The target was the YopX protein: MNDTSFRAWHIEREWMYEVTSINFKTETLTIEYDEMSERAPMKDVTLLPFTGLTDKAGRRIYVGDIVECVFEPWETAYTSRVHISNGSVMFGPFLAKRVFDNNQFVDVIGNAFEHPERLNKNKDDEVDACQKS

The starting binder was an antibody Fv: VH: EVQLVESGGGLVQPGGSLRLSCAASGFTISSYEMHWVRQAPGKGLEWVASIYASSGSTSYADSVKGRFTISADTSKNTAYLQMNSLRAEDTAVYYCARVDILFSDGFPSFTIAYWGQGTLVTVSS VL: DIQMTQSPSSLSASVGDRVTITCRASQSIENFLAWYQQKPGKAPKLLIYSASTLQSGVPSRFSGSRSGTDFTLTISSLQPEDFATYYCQQNLGTSYTFGQGTKVEIK

Structure prediction before any mutation:
């Protein structure tokens, strides 16, 4: 299995594609959806790398994903966006490594491009929730 | 009835070594982050190091990197701080601490909730 | 590194006084701040977490608040048992930092 992979959000099309190749010399990439494949300029997409992490169900976690984390001993979950800060994978304000180290259940529930509404699934504090940093 | 009992403090010469122990009871350290925090005589609190015993993930303050090593033995329910190349400024009471995830309106924080009583390390010639 | 600047370093007050202790973070730490009380010869005790939430068993005369990067611990009516040193602590990341402490003396 490849440890490096990407998704591409096409900015004008507002559509998520799989990435099968990147040509840095020509600044183009091959995007793929539903067995259709085409070359696109890199400037036309937001490139979303695989973080190297998987959720509880074995799903790959990409930059821009929305994850739900349940902390033990807990009765609440919080939802946050996956991003990179200073070279580290972050789930909202927390290092992803710290979330996993604390035996947390992590579930990919969407991404910020296709499902922006899912970021406000935290309990009653959607505007002031800690994960909206 | 969470309890943390530190031991292994004492008098040591500069450049020497000590190993501190933190025996935990009332909980299993493999489920929590364990930290060391020190306090020089008459001074404030300074965070030193942390470990999550299950994964072995560690973190250190800049003032101790390369000299101190935090570790854990889950079979003994005990965390350790190996202190090498000790300096006079390492003189302090060393507290063992357990970090809990505490929630406020769904907002989690990694907060020190339990402290031991401390063990004194004196670095002096 | 996130620095916590705590003030004042010490203060004297009478029983019944309102006491305010301030802590400033060198950068945004959201609500990732805790307050601790330490009595002479004892380990610290958690008072407040997440900037404003009282720990179980802490008297309601203690309160915490945040305005931007400024955090305040307030004791609404000082009691004799509140003689102690108080510390703020940021816990945004794994590298915790404490304020320098505020010693509260009762006249």
């Amino acid at each position: 299995m490849n440890d490096t992979s990407f998704r591409a959000w096409h900015i004008e099309r507002e559509w998520m594609y799989e990435v099968t190749s990147i040509n840095f010399k020509t600044e183009t990439l091959t995007i793929e959806y539903d067995e259709m494949s085409e070359r696109a300029p890199m400037k036309d997409v937001t490139l979303l790398p695989f973080t190297g992490l998987t959720d509880k169900a074995g799903r790959r976690i990409y930059v821009g994903d929305i994850v739900e984390c349940v902390f033990e001993p807990w009765e609440t979950a919080y939802t946050s966006r996956v991003h990179i800060s200073n070279g580290s994978v972050m789930f909202g304000p927390f290092l992803a490594k710290r979330v996993f180290d604390n035996n947390q259940f992590v579930d990919v529930i969407g991404n910020a491009f296709e499902h922006p509404e899912r970021l406000n699934k935290n309990k009653d504090d959607e505007v002031d929730a800690c994960q909206k940093s | 009835e969470v309890q943390l009992v530190e031991s292994g403090g004492g008098l040591v010469q500069p450049g020497g070594s000590l190993r501190l122990s933190c025996a935990a009871s009332g909980f299993t350290i493999s489920s929590y982050e364990m930290h060391w925090v020190r306090q020089a005589p008459g001074k404030g609190l300074e965070w030193v190091a942390s470990i999550y015993a299950s994964s072995g993930s560690t973190s250190y303050a800049d003032s101790v990197k390369g000299r101190f090593t935090i570790s854990a033995d889950t079979s003994k329910n005990t965390a350790y701080l190996q202190m090498n190349s000790l300096r006079a400024e390492d003189t302090a009471v060393y507290y063992c601490a357990r970090v809990d995830i505490l929630f406020s309106d769904g907002f989690p924080s990694f907060t020190i909730a339990y402290w031991g009583q401390g063990t004194l390390v004196t670095v002096s010639s | 590194d996130i620095q916590m600047t705590q003030s004042p370093s010490s203060l004297s007050a009478s029983v019944g006084d309102r006491v305010t202790i301030t802590c400033r973070a060198s950068q945004s730490i959201e609500n990732f701040l805790a307050w601790y009380q330490q009595k002479p010869g004892k380990a610290p005790k958690l008072l407040i977490y997440s900037a404003s939430t009282l720990q179980s068993g802490v008297p309601s005369r203690f309160s915490g608040s945040r305005s931007g990067t400024d955090f305040t611990l307030t004791i609404s009516s000082l009691q004799p048992e509140d003689f102690a040193t108080y510390y703020c602590q940021q816990n945004l990341g794994t590298s915790y930092t404490f304020g320098q402490g505020t010693k509260v003396e009762i006249k």

Numbering is sequential along each chain. H: and L: mark the heavy and light chains, and target residues have no prefix.

The site combined a hydrophobic surface (Phe71, Trp74, Tyr78, Pro93 and Phe94) with a polar stretch (Lys97, Arg98, Asp101 and Asn102). CDR-H3 initially covered much of the former, while CDR-H2 hydrogen-bonded to the latter and H:Glu33 formed a salt bridge with Arg98. All structures were modeled, so every effect on binding is a prediction rather than a measurement.

## Variant 1

Phenylalanine in place of H:Ile101, with serine in place of H:Pro108, scored far below the starting design. The isoleucine had rested against Phe71 and Asn102, and the proline against Phe71, Tyr78 and Phe94. No reliable pose emerged, so crowding at one position could not be distinguished from lost packing at the other.

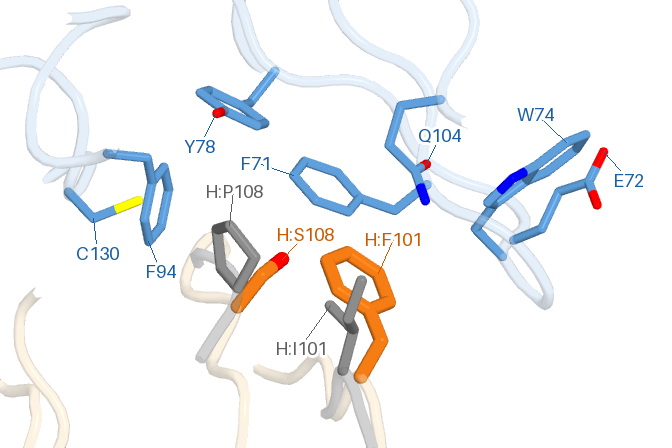
H:Phe101 and H:Ser108 are overlaid on the earlier pose near Phe71, Tyr78 and Phe94, with old side chains gray, new ones orange and target residues blue. In every panel, a dashed line is a polar contact in that particular model; the text goes by what most predictions agree on, which may be fewer bonds.

## Variant 2

Serine in place of H:Ile101, alone, ranked lower than the starting design. Serine lost the Phe71 contact and only grazed Asn102 and Gln104. The pose shifted and H:Phe103 and H:Phe107 gained contacts, but these apparently could not replace the nonpolar cover on Phe71.

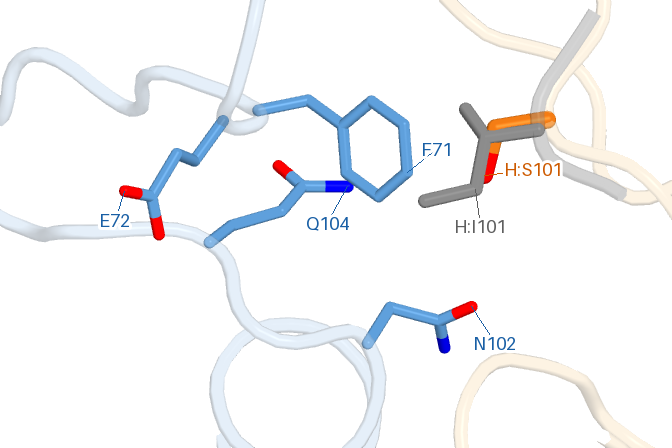
H:Ser101 is shown with Phe71, Asn102 and Gln104.

## Variant 3

Threonine in place of H:Ser31, tyrosine in place of H:Ser55 and serine in place of H:Ile101 were computed to be strongly unfavorable. H:Ser31 had made no steady contact, whereas H:Ser55 had hydrogen-bonded to Asp101. A bulky ring there may have compounded the loss of isoleucine, but the complex was too uncertain to tell.

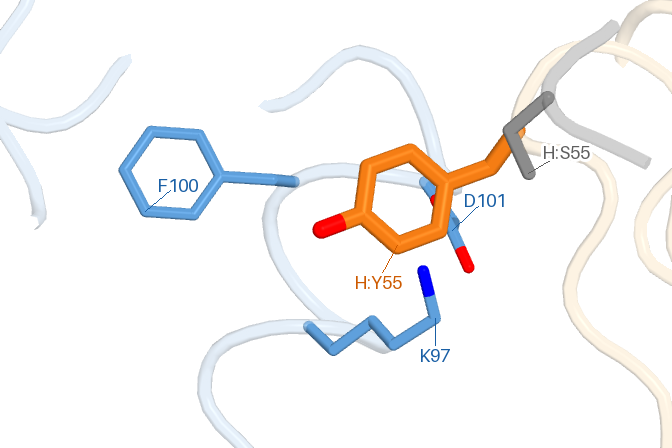
H:Tyr55 is overlaid on the earlier pose beside Lys97, Phe100 and Asp101.

## Variant 4

Lysine in place of L:Thr94 scored below the incumbent, still the starting design. This CDR-L3 position kept its packing against Arg98 and added a salt bridge to Asp101. However, the binder shifted and H:Phe103 left Trp74, so the new charge pair may have come at the expense of fit elsewhere.

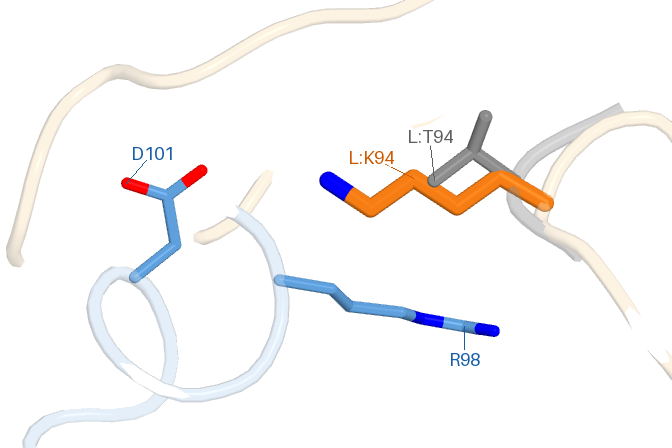
L:Lys94 is shown with Arg98 and Asp101.

## Variant 5

Tyrosine in place of H:Phe103, arginine in place of H:Pro108 and threonine in place of L:Tyr96 ranked far lower. Both original heavy-chain residues had touched the aromatic surface, and L:Tyr96 had hydrogen-bonded to Arg98. Arginine plausibly suited that surface poorly, though no dependable pose was available to support this.

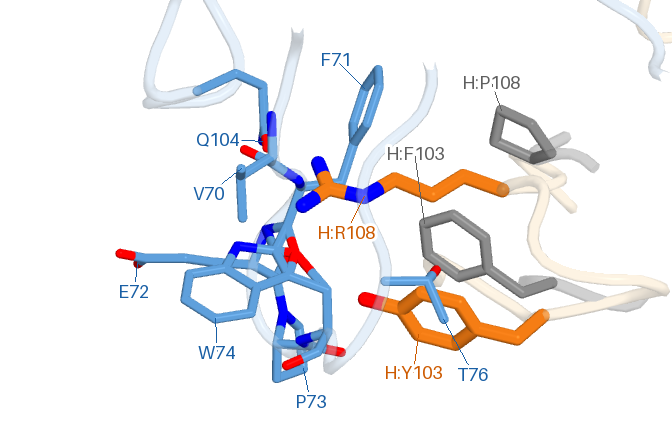
H:Arg108 and H:Tyr103 are overlaid on the earlier pose near Phe71 and Trp74.

## Variant 6

Phenylalanine in place of H:Tyr52, histidine in place of H:Ile101 and glycine in place of H:Asp105 scored above the starting design, and all were carried forward. Histidine kept the packing on Phe71 and Asn102, reached Trp74 and hydrogen-bonded to Asn102. H:Phe52 gave up a hydrogen bond to the Asp101 backbone but still lay against Asp101 and Asn102, and now Arg98. Position H:105 had no stable contact either way.

In the shifted pose, H:Phe103 moved from Trp74 to Tyr78, and H:Phe107 settled onto Pro93 and Phe94. Broader hydrophobic coverage may explain the gain, which could not be assigned to one mutation.

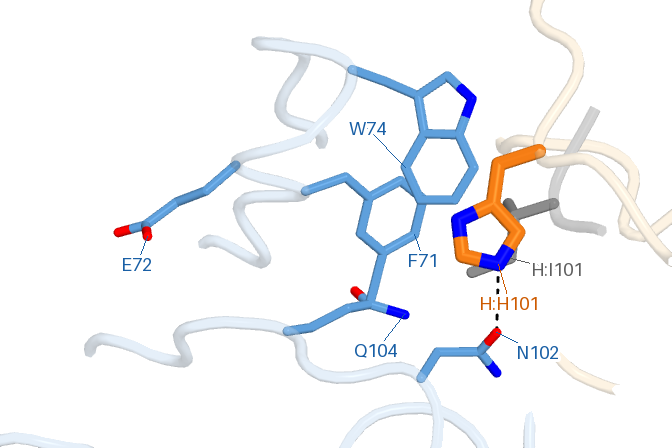
H:His101 is shown with Phe71, Trp74 and Asn102.

## Variant 7

Methionine in place of H:Phe103, with tryptophan in place of H:Phe110, ranked lower than the new incumbent. Tryptophan retained Phe94 and Arg98 and added Val99 and Asn102, but methionine merely brushed Thr76 and Tyr78, where the phenyl ring had packed. Losing that flat face may have outweighed the added contacts.

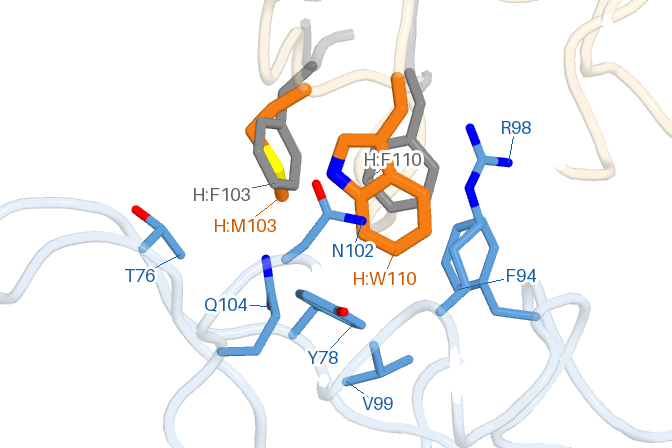
H:Trp110 and H:Met103 are shown with Thr76, Tyr78, Phe94 and Arg98.

## Variant 8

Aspartate in place of H:Gly105, with glutamine in place of H:Phe107, was computed to be unfavorable. The phenylalanine had covered Tyr78, Gly92, Pro93 and Phe94, whereas polar glutamine scarcely reached Pro93 in an altered pose. Position H:105 still lacked steady contact, making the missing ring the likelier cause.

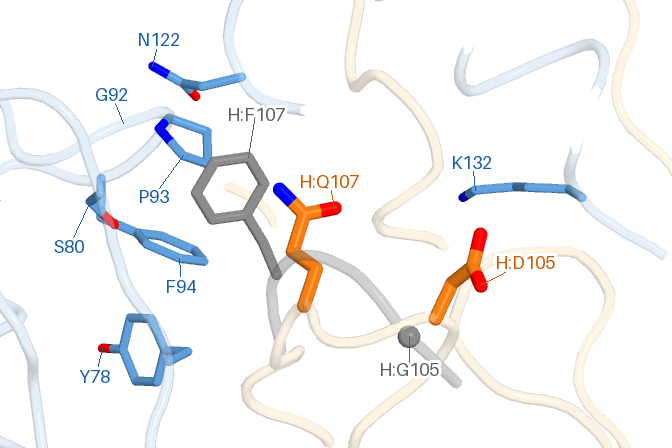
H:Gln107 and H:Asp105 are shown with Tyr78, Pro93 and Phe94.

## Variant 9

Asparagine in place of H:Ser30, alanine in place of H:Pro108 and leucine in place of L:Gly93 scored far below the incumbent. The serine had skimmed Asn103, the proline had lain against Tyr78 and Phe94, and the glycine backbone had hydrogen-bonded to Arg98. Replacing proline and glycine could have reshaped both CDR3 loops, but the binder could not be placed with confidence.

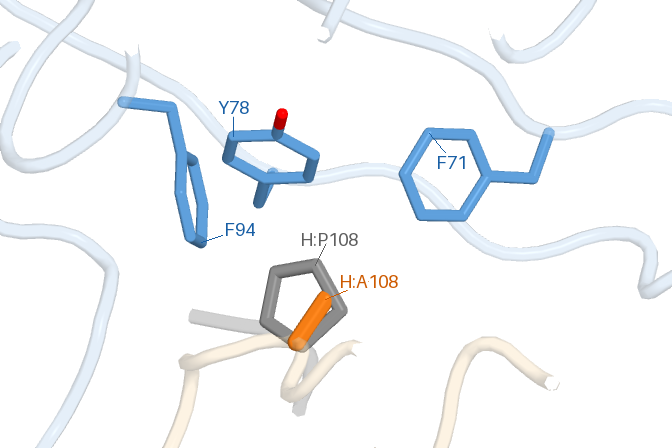
H:Ala108 is overlaid on the earlier pose near Phe71, Tyr78 and Phe94.

## Variant 10

Proline in place of H:His101 was computed to be favorable and was retained. It preserved the packing on Phe71 and Trp74 while giving up Asn102, hydrogen bond included. Elsewhere, H:Ser31 met Pro73, H:Tyr32 hydrogen-bonded to Trp74 and H:Ser55 packed against Asp101. The compact, rigid ring may have let the neighboring loops sit closer.

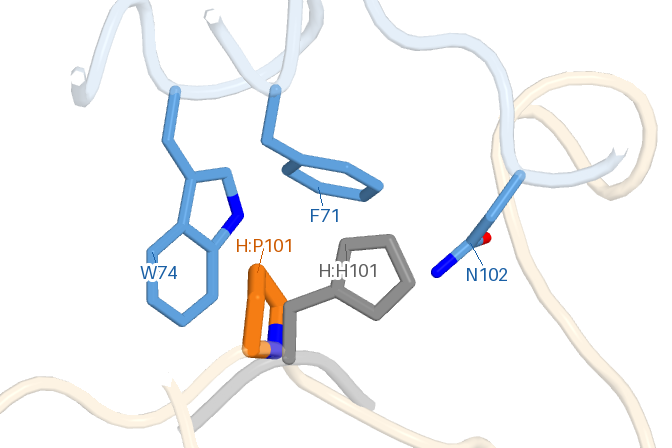
H:Pro101 is shown with Phe71, Trp74 and Asn102.

## Variant 11

With aspartate in place of H:Gly105 and tryptophan in place of H:Phe110, the design ranked higher and became the incumbent. The larger indole kept Phe94 and Asn102 and extended to Phe71 and Gln104, although H:Phe107 lost Ser80 and Gly92. Aspartate made no lasting contact, which suggested, without isolating it, that tryptophan supplied the gain. Each mutation had appeared in a lower-ranked variant, so the accompanying changes evidently mattered.

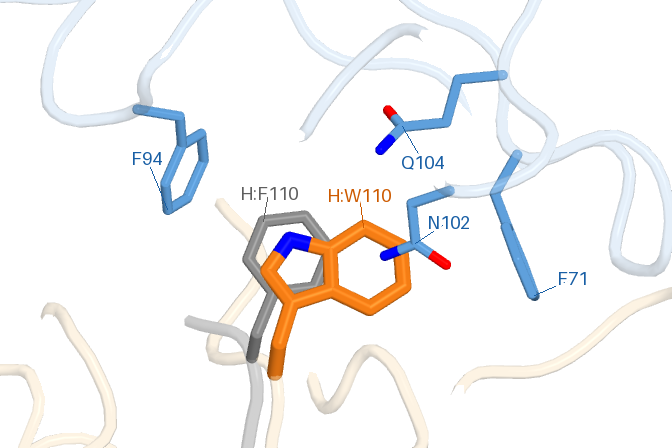
H:Trp110 is shown with Phe71, Phe94, Asn102 and Gln104.

## Variant 12

Lysine in place of H:Phe107 was computed to be strongly unfavorable. The ring had rested on Tyr78, Pro93 and Phe94, but lysine found no steady partner, and L:Leu92 also lost Pro93. New Arg98 contacts from H:Phe52 and H:Trp110 did not compensate. Together with variant 8, this implied that the patch needed a hydrophobic partner.

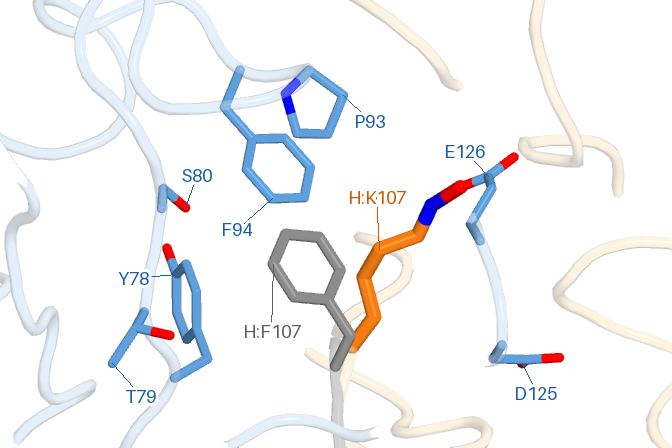
H:Lys107 is shown with Tyr78, Pro93 and Phe94.

## Variant 13

Serine in place of H:Phe52, arginine in place of H:Pro101 and alanine in place of H:Phe103 ranked far lower. Serine lost Asn102 and hardly met Asp101, alanine lost Thr76 and Tyr78, and arginine exchanged Phe71 and Trp74 for a salt bridge with Glu75. The binder shifted, gaining scattered contacts but losing those of H:Ser31 and H:Tyr32. The combined loss of ring packing probably dominated.

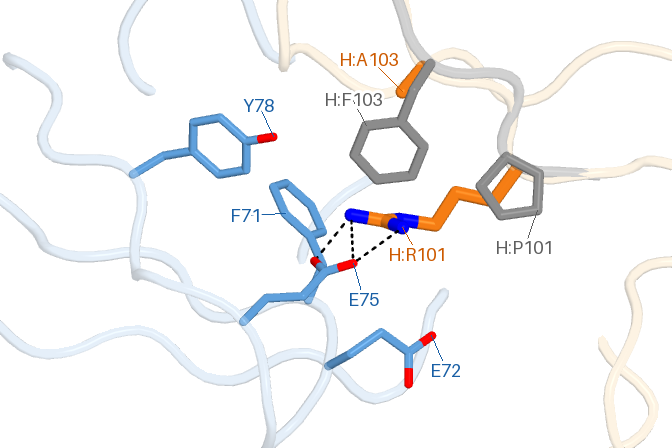
H:Arg101 and H:Ala103 are shown near Phe71, Glu75 and Tyr78, with the earlier binder overlaid on the new pose.

## Variant 14

Leucine in place of H:Phe52 scored far below the incumbent. The ring had packed against Asp101 and Asn102, and with leucine no trustworthy pose emerged. Since tyrosine and phenylalanine both packed here, aromatic shape seemed to matter more than hydrophobicity alone.

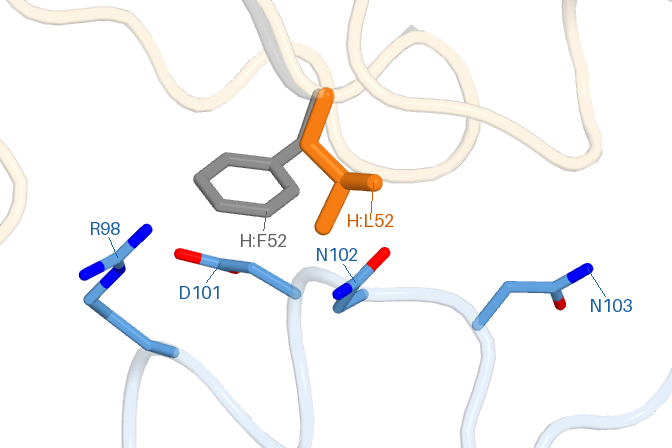
H:Leu52 is overlaid on the earlier pose near Arg98, Asp101 and Asn102.

## The resulting design

Variant 11 was the best overall, ranking far higher than the start with a confidently predicted interface. It carried phenylalanine in place of H:Tyr52, proline in place of H:Ile101 and tryptophan in place of H:Phe110, with H:Asp105 restored.

Its sequence was: VH: EVQLVESGGGLVQPGGSLRLSCAASGFTISSYEMHWVRQAPGKGLEWVASIFASSGSTSYADSVKGRFTISADTSKNTAYLQMNSLRAEDTAVYYCARVDPLFSDGFPSWTIAYWGQGTLVTVSS VL: DIQMTQSPSSLSASVGDRVTITCRASQSIENFLAWYQQKPGKAPKLLIYSASTLQSGVPSRFSGSRSGTDFTLTISSLQPEDFATYYCQQNLGTSYTFGQGTKVEIK

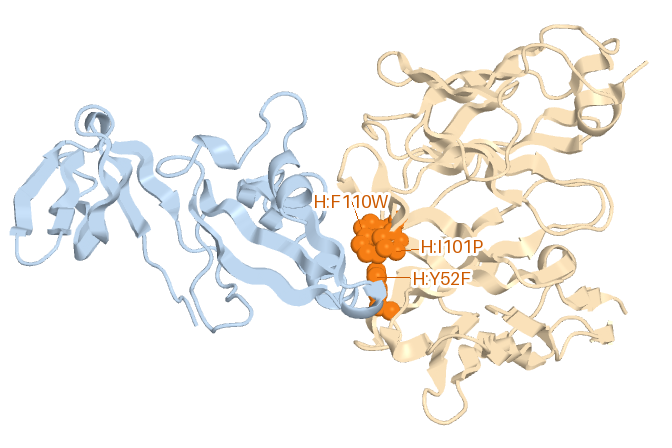
The final complex is shown with the target pale blue, the binder pale orange and side chains that differ from the start as orange spheres.

The predictions favored covering this target's hydrophobic surface with rings. Single mutations gave the clearest support for compact, nonpolar proline at H:101 against Phe71 and Trp74, and phenylalanine at H:107 against Tyr78, Pro93 and Phe94. They also supported an aromatic at H:52 against Asp101 and Asn102. Evidence for H:Phe103, H:Pro108 and H:Trp110 came only from combined mutations, though every variant replacing H:Pro108 lacked a reliable pose.

On the polar side, the best model retained acidic H:Glu33 against Arg98 and the small hydroxyl side chains of H:Ser55 and H:Ser57 against Asp101, none tested alone. The predictions disfavored serine at H:101, polar or charged side chains at H:107, nonaromatic residues at H:52, and new salt bridges that came with lost aromatic packing.